# Lab notebook: a 93-residue minibinder against an XRE family transcriptional regulator

The target is an XRE family transcriptional regulator from Enterobacterales; the sequence shown may be a single domain of it.

Target sequence: MDGHTSPARFLAYLLTEHDISVTQLCDRCGLDSDIARAFLAGRLPVTQTLAEQLGTVFHTPGFWLTRQALWMRTESDADAPAGGDGTPPC

Starting binder sequence: SKEEEEIIRILLTDLKTLGKKAGNEKLLVSVVIDTALKSVKNGDDADIARRELRKEIKKAQKNHPGLKVSPLDLDLIVEIGAYIFMALKKILN

Structure prediction before any mutation:
Amino acid sequence: MDGHTSPARFLAYLLTEHDISVTQLCDRCGLDSDIARAFLAGRLPVTQTLAEQLGTVFHTPGFWLTRQALWMRTESDADAPAGGDGTPPC
Amino acid sequence: SKEEEEIIRILLTDLKTLGKKAGNEKLLVSVVIDTALKSVKNGDDADIARRELRKEIKKAQKNHPGLKVSPLDLDLIVEIGAYIFMALKKILN
């Protein structure tokens, strides 16, 4: 896992590696399960609200925003089009 | 650059929180920063830097019984440390 994977893929890695279900994540974070699933599917970016919710469990709200910002720079450098296929709009 | 400095400031806040949770804020922060700086000096890539961070944090736990880092927190700290390393690399090079 390098620093270029999406925030969603890194969260999925943490859930799998540490046996945390989406339901457990949502219960701990106060997160809507539909929003959690959309985020994990890559359909939603890390917002300020989502970073704070993840921070209640992981204690790293700044990390999630930083990873989002750096991943967006990589997408921009890779010439990702607005509303592109496989890249959800924000 | 200002972007890299801002990244480091944000990530240091999270690192301090995880260090408090692990039982020794100053030690964890110093281990991560010192390891990241050594990796910049050595010309490490990000994968090597992550490996060195895991190694040095585990060593610090063995040497300092008051520092306990959970497996989940270790993954987060290593990624935070890797991002600090990459930001320092850009600032110092």

All structures and outcomes here are computed, not measured, so every effect on binding is to be read as a model's prediction.

## Design 1: L72V

L72 sits on the binder's helix 4, where its side chain rests against the target's L14, H18 and F58. The mutation shortens this greasy residue but keeps it greasy.

L72V is predicted to be advantageous, by a plain margin, and becomes part of the parent. V72 still lies against H18 and F58 but no longer reaches L14. Elsewhere, the binder's R50 gains a hydrogen bond to the backbone of the target's G3, and Y83 now touches H4. One plausible reading is that the smaller side chain suits the space better, although direct contact at this position shrinks.

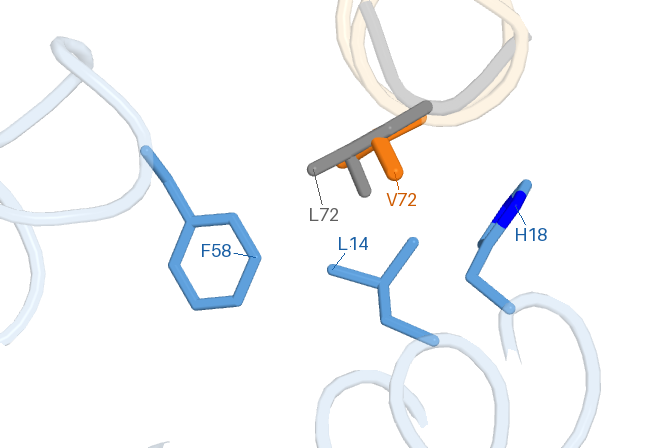
Close-up of L72V with the target's L14, H18 and F58; the old side chain is gray, the new one orange and the target's residues blue. Dashes in these pictures mark polar contacts in a single prediction; a bond that most other predictions lack is treated as absent in the text.

## Design 2: E6Q, K21I, D34N

Two of these three mutations change residues with no steady target contact: E6 on helix 1 and D34 on helix 2, each an acid replaced by its uncharged amide. The third, K21I, is at the interface. K21, on helix 1, lies against the target's H59, and isoleucine swaps its charge for a compact greasy side chain.

Together the three are predicted to be strongly damaging, and the parent stays as it was. The model gives no reliable placement for this variant, so its new contacts cannot be read. Nor can the loss be assigned to any one of the three.

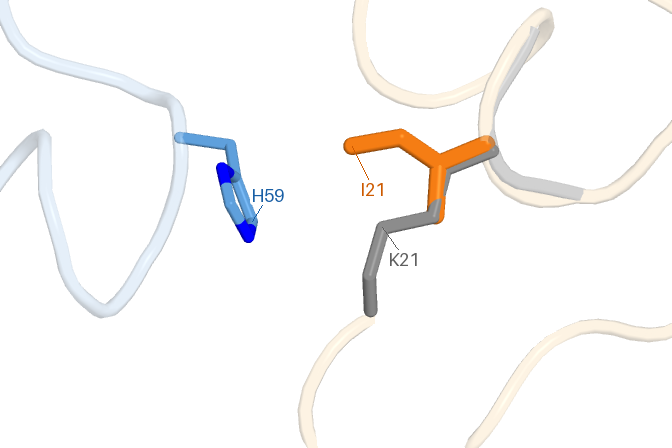
Close-up of K21I, with the variant laid onto the parent's pose, near the target's H59.

## Design 3: L53I, I57V, N63K

All three positions are on helix 3, and none has a steady contact with the target. L53I and I57V are subtle reshapings of greasy side chains, while N63K adds a positive charge.

The set is predicted to be damaging, and it is not carried forward. The mutated residues still touch nothing on the target. The changes appear on helix 4 instead: I80 picks up T60, while L76 loses L14. An indirect effect through the binder's own packing is possible, but the contacts do not settle it.

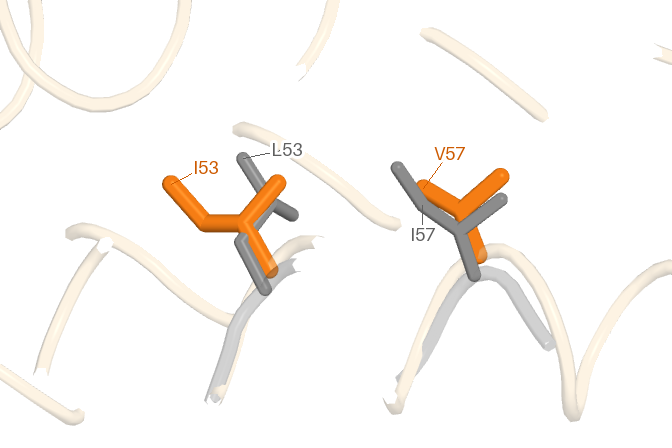
Close-up of L53I and I57V, with no target residue close enough to be drawn.

## Design 4: K2N, K21I, D73H

K21I returns, now with different partners. In the parent, K21 again lies against the target's H59. K2, near the start of helix 1, and D73, on helix 4, have no steady target contact. K2N removes a positive charge, and D73H replaces an acid with an aromatic ring that can also form hydrogen bonds.

This combination is predicted to be advantageous, again plainly, and all three mutations join the parent. I21 keeps the contact with H59, H73 grazes F58 and H59, and N2 remains clear of the target. R50's hydrogen bond to G3 disappears, as does a close approach between two positive charges, the binder's K90 and the target's R73. Easing that repulsion may help, but the three mutations cannot be ranked against one another. K21I also shows how much a mutation's company matters, since it appeared in the preceding, strongly disfavored set.

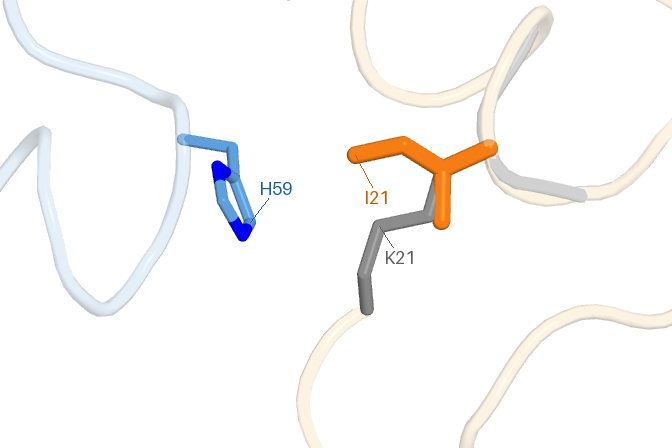
Close-up of K21I near the target's H59.

## Design 5: I10F, L11F, D47E

I10 and L11 are neighbors on helix 1. I10 rests on the target's G62, and L11 on F63 and T66. Both become phenylalanine, which is larger and aromatic. On helix 3, D47 grazes D2 and G3, and D47E lengthens that acid by one carbon.

The trio is predicted to be strongly damaging, so the parent is kept. F10 leaves G62 and only brushes T66, while F11 holds F63 and T66 and adds L70. E47 has no steady contact. H73 gains hydrogen bonds to H59 and to the backbone of F58, but Y83 loses its packing on F63. The bulk of two added rings may disturb a close fit, though the mutations are not separated.

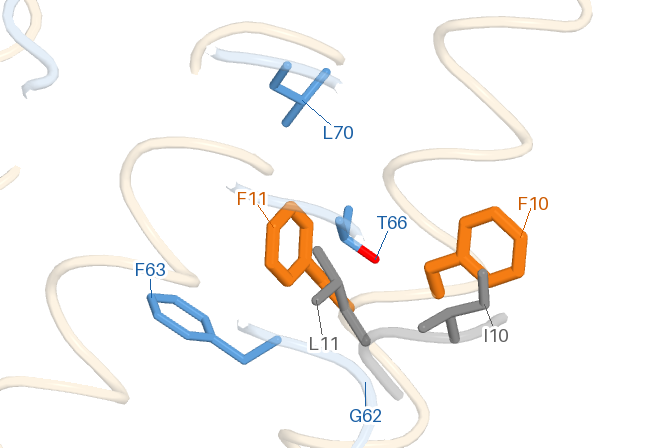
Close-up of L11F and I10F with the target's G62, F63, T66 and L70.

## Design 6: E3Y

E3, near the start of helix 1, forms a salt bridge with the target's R73. Tyrosine is a large aromatic residue with no negative charge to offer.

On its own, E3Y is predicted to be strongly damaging, and the parent keeps E3. No dependable pose is available for Y3. The loss of the charge that pairs with R73 is the likeliest explanation.

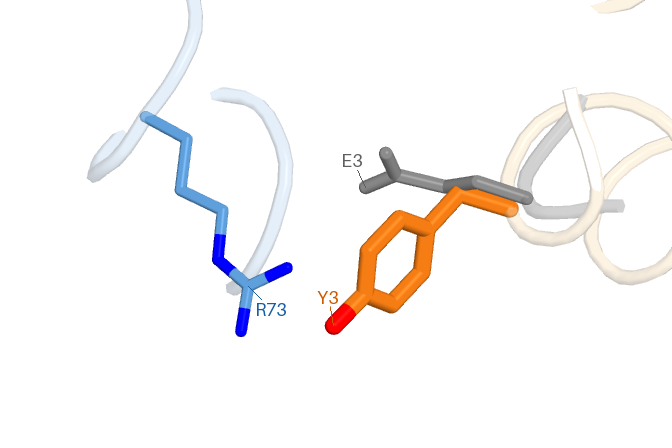
Close-up of E3Y, with the variant laid onto the parent's pose, near the target's R73.

## Design 7: L11K, V72I, E79G

L11 packs against the target's F63 and T66, and V72 against H18 and F58. E79, on helix 4, packs on F10 and F63 and forms a salt bridge with R67. The mutations put a charge at 11, add one carbon at 72 and remove the side chain at 79.

As a group they are predicted to be strongly damaging, and none is kept. The variant's placement is too uncertain to show new contacts. A charged lysine is a poor match for the greasy surface of F63, which may contribute, but the design does not isolate it.

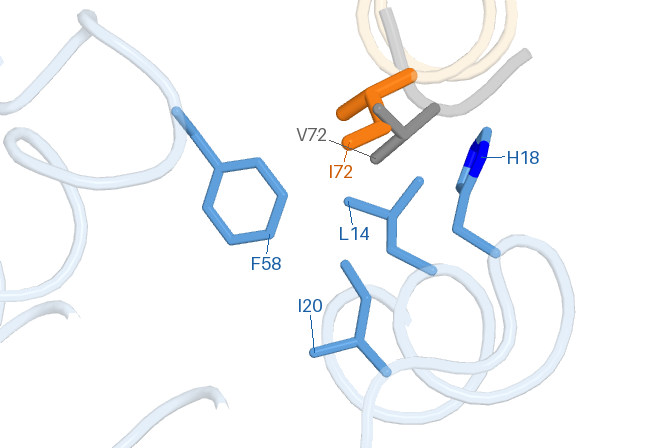
Close-up of V72I with the target's L14, H18, I20 and F58.

## Design 8: P71V

P71 is on helix 4, next to V72, and only grazes the target's H18. Valine is similarly greasy but lacks proline's rigid ring.

P71V is predicted to be damaging, and the parent retains proline. Yet V71 packs more fully on H18, and the binder's D47 and R50 both gain hydrogen bonds to the backbone of the target's M1. The contacts therefore do not explain the result.

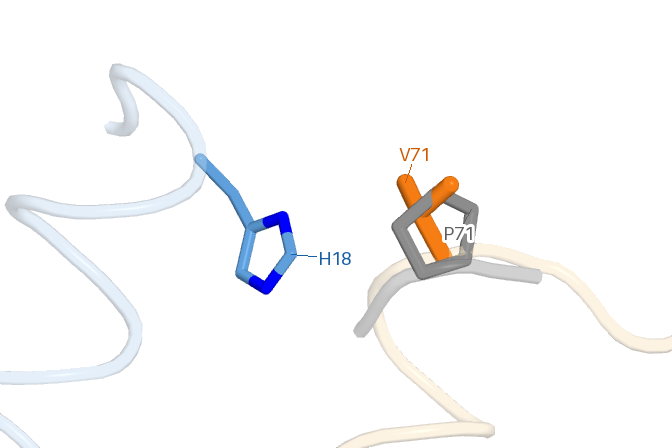
Close-up of P71V near the target's H18.

## Design 9: D75S, Y83L, K90R

All three positions are on helix 4. D75 packs on the target's Y13 and L14 and hydrogen-bonds to H18. Y83 packs on H4, F63, R67 and L70, with hydrogen bonds to H4 and R67. K90 has no steady contact. The mutations shorten an acid to serine, replace an aromatic ring with leucine, and exchange one positive residue for another.

The combination is predicted to be damaging, so the parent stands. S75 keeps only the hydrogen bond to H18, L83 keeps only F63 and L70, and R90 comes close to the like-charged R73. Leucine cannot replace the hydrogen bonds of tyrosine, which probably accounts for part of the loss.

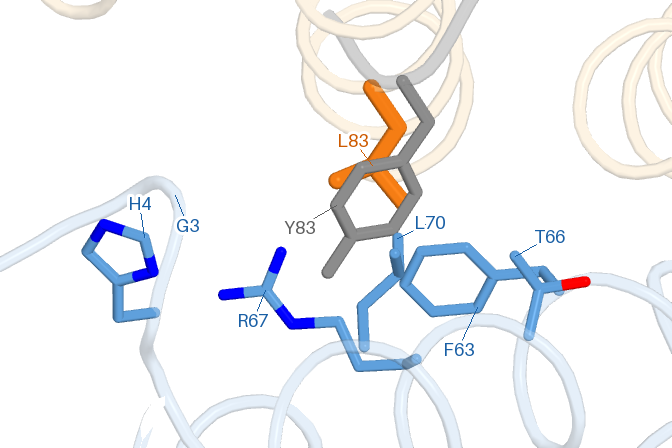
Close-up of Y83L with the target's G3, H4, F63, T66, R67 and L70.

## Design 10: L11H, D14Y, E79V

L11 packs on F63 and T66. D14, one turn further along helix 1, packs on T60 and G62 and hydrogen-bonds to the backbone of G62 and F63. E79 packs on F10 and F63 and pairs with R67. Here they become a polar ring, a large aromatic and a small greasy residue.

The set is predicted to be damaging, and the parent is unchanged. H11 merely brushes T66 and L70. Y14 keeps both backbone hydrogen bonds and adds one to T66, while V79 keeps its packing but loses the salt bridge. H73 gains contacts with F58 and H59, whereas I10, L76 and Y83 each lose one. The weaker hold of polar H11 on F63 and the missing charge at 79 are both candidate causes.

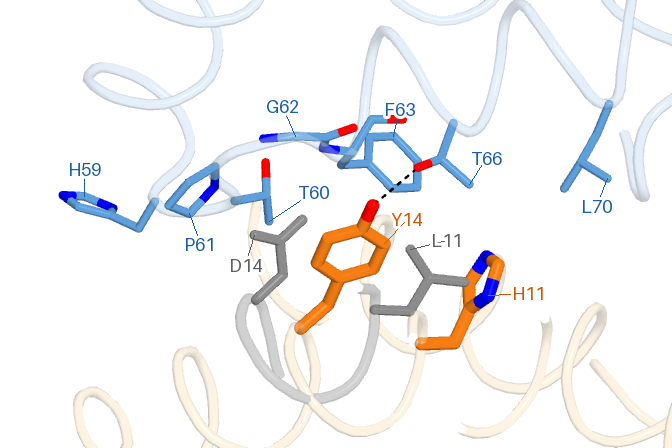
Close-up of D14Y and L11H with the target's H59, T60, P61, G62, F63, T66 and L70.

## Design 11: I80Y

I80, on helix 4, packs on the target's F63. Tyrosine is considerably larger and brings a polar hydroxyl.

This single mutation is predicted to be strongly damaging, and I80 remains in the parent. The model does not settle on a trustworthy pose. Tyrosine's extra size may be more than this position can accommodate.

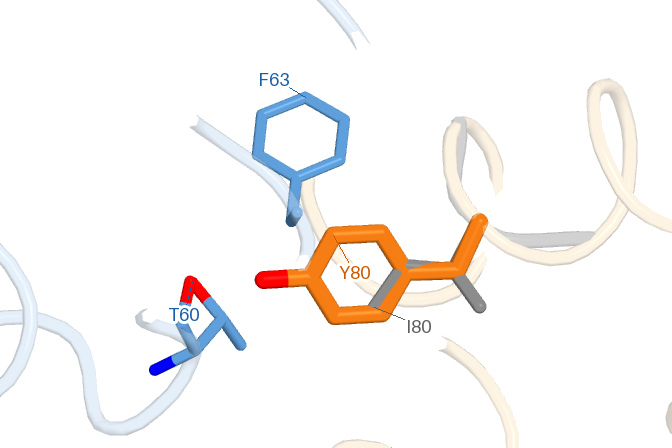
Close-up of I80Y, with the variant laid onto the parent's pose, near the target's T60 and F63.

## Design 12: D14I

D14 again starts with its packing on T60 and G62 and its hydrogen bonds to the backbone of G62 and F63. Isoleucine is greasy and uncharged.

D14I is predicted to be strongly damaging, and the parent keeps the acid. I14's contacts cannot be read with confidence, but its hydrocarbon side chain cannot form the hydrogen bonds that D14 makes.

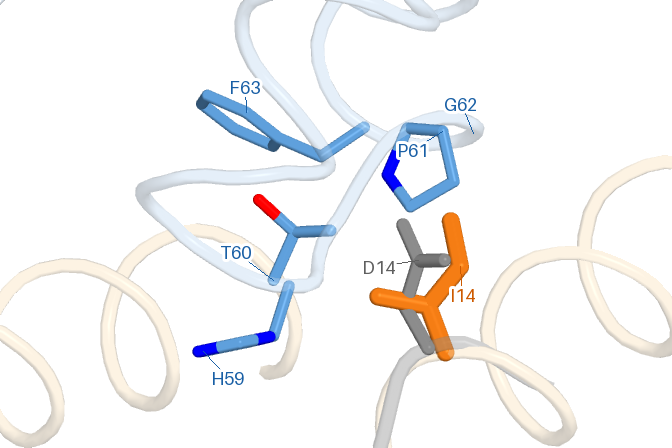
Close-up of D14I, with the variant laid onto the parent's pose, near the target's H59, T60, P61, G62 and F63.

## Design 13: Y83W

Y83 hydrogen-bonds to the target's H4 and R67 and packs on H4, F63, R67 and L70. Tryptophan is also aromatic, but bulkier and without the hydroxyl.

Alone, Y83W is predicted to be strongly damaging, so tyrosine stays. W83 packs only on R67 and L70, and D75 loses its contact with L14. Aromaticity by itself seems insufficient here; tyrosine's size and hydroxyl probably both matter.

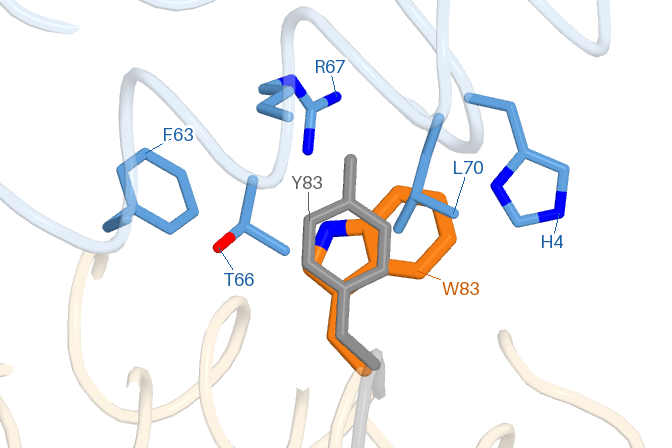
Close-up of Y83W with the target's H4, F63, T66, R67 and L70.

## Design 14: D14T

Position 14 is tested again, with the same D14 contacts to T60, G62 and F63 at stake. Threonine is polar and can form hydrogen bonds, but carries no charge.

D14T, too, is predicted to be strongly damaging, and D14 is retained. With no reliable pose, T14's contacts remain unknown. The result suggests that polarity alone does not replace the acid.

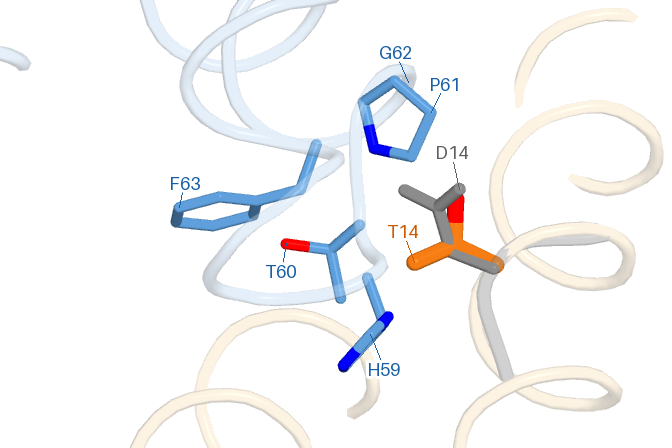
Close-up of D14T, with the variant laid onto the parent's pose, near the target's H59, T60, P61, G62 and F63.

## Design 15: D14L, R50E, V72S

D14L puts another greasy residue where D14 holds the backbone of G62 and F63. R50, on helix 3, hydrogen-bonds to the backbone of the target's D2, and R50E reverses its charge. V72S makes the residue against H18 and F58 small and polar.

Together these are predicted to be strongly damaging, and the parent is untouched. The new contacts are unresolved. Leucine cannot make D14's hydrogen bonds, a likely contributor, but the shares of the other two mutations are unknown.

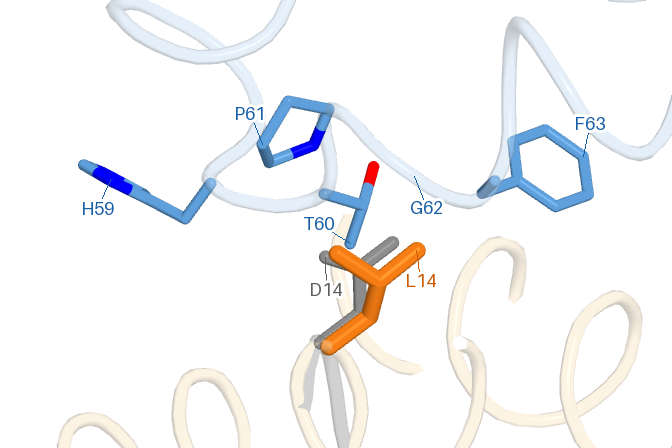
Close-up of D14L, with the variant laid onto the parent's pose, near the target's H59, T60, P61, G62 and F63.

## Design 16: D45F, D47P, E79P

D45 lies in a loop away from the target, and D47 grazes D2 and G3. E79 packs on F10 and F63 and pairs with R67. The mutations bring in one aromatic residue and two prolines, which often disturb helices.

The set is predicted to be tolerated, with essentially no change, and the parent is kept. P79 still packs on F10 and F63 without the salt bridge, and neither F45 nor P47 has a steady contact. R50 gains packing on D2, while D75 loses L14. Retained packing at 79 may soften the loss of charge.

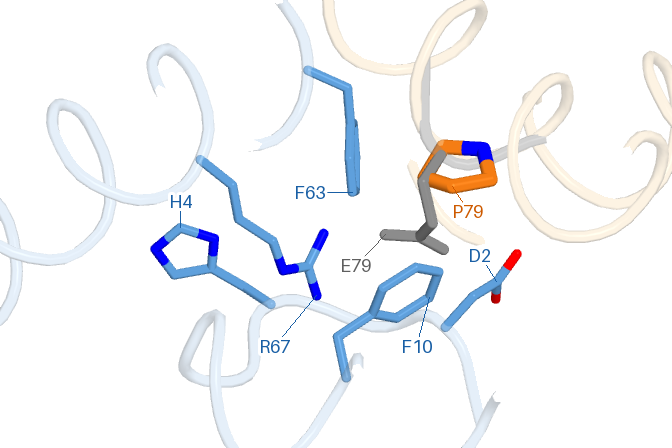
Close-up of E79P with the target's D2, H4, F10, F63 and R67.

## The best design

The best design is the parent that emerged from design 4. It carries K2N, K21I, L72V and D73H, and is predicted to be far better than the starting binder.

Final binder sequence: SNEEEEIIRILLTDLKTLGKIAGNEKLLVSVVIDTALKSVKNGDDADIARRELRKEIKKAQKNHPGLKVSPVHLDLIVEIGAYIFMALKKILN

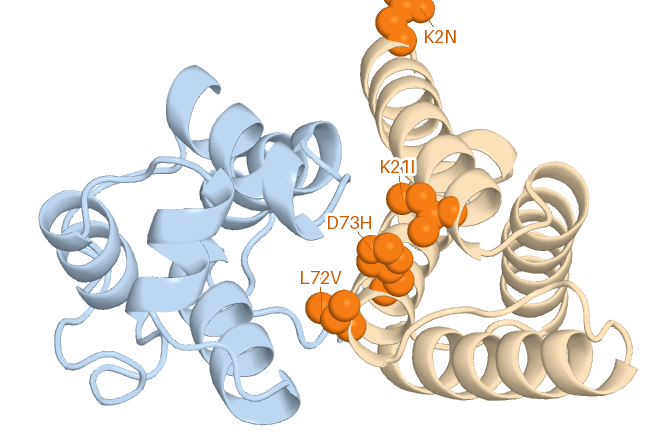
The whole final complex, with the target pale blue, the binder pale orange and the side chains that differ from the start shown as orange spheres.

## What this target wants from a binder

The predictions favor two binder helices, 1 and 4, gathered around the target's F63. The clearest need is an acid at position 14, reaching the backbone of G62 and F63: isoleucine and threonine each fail there alone in the model, and leucine and tyrosine appear only in disfavored sets. An acid at position 3, facing R73, is also favored, as is tyrosine at 83, which combines packing with hydrogen bonds to H4 and R67.

Around these, the target favors fitted greasy side chains. Position 80 suits isoleucine and not tyrosine. Valine improves on leucine at 72, while isoleucine and serine there were tested only in mixed, disfavored sets. Leucine at 11 is best left alone, although each of its replacements also came with other mutations. Isoleucine at 21 can work against H59, but its outcome varied with its partners.

Position 79 is less certain: its salt bridge with R67 looks useful, yet one set without it was tolerated. What the predictions advise against is oversized rings in close-packed spots, the loss of acids that hold the target, and the assumption that more contact means a better design. P71V gained contacts and still fell behind, and changes on helix 3 that never touch the target were disfavored too.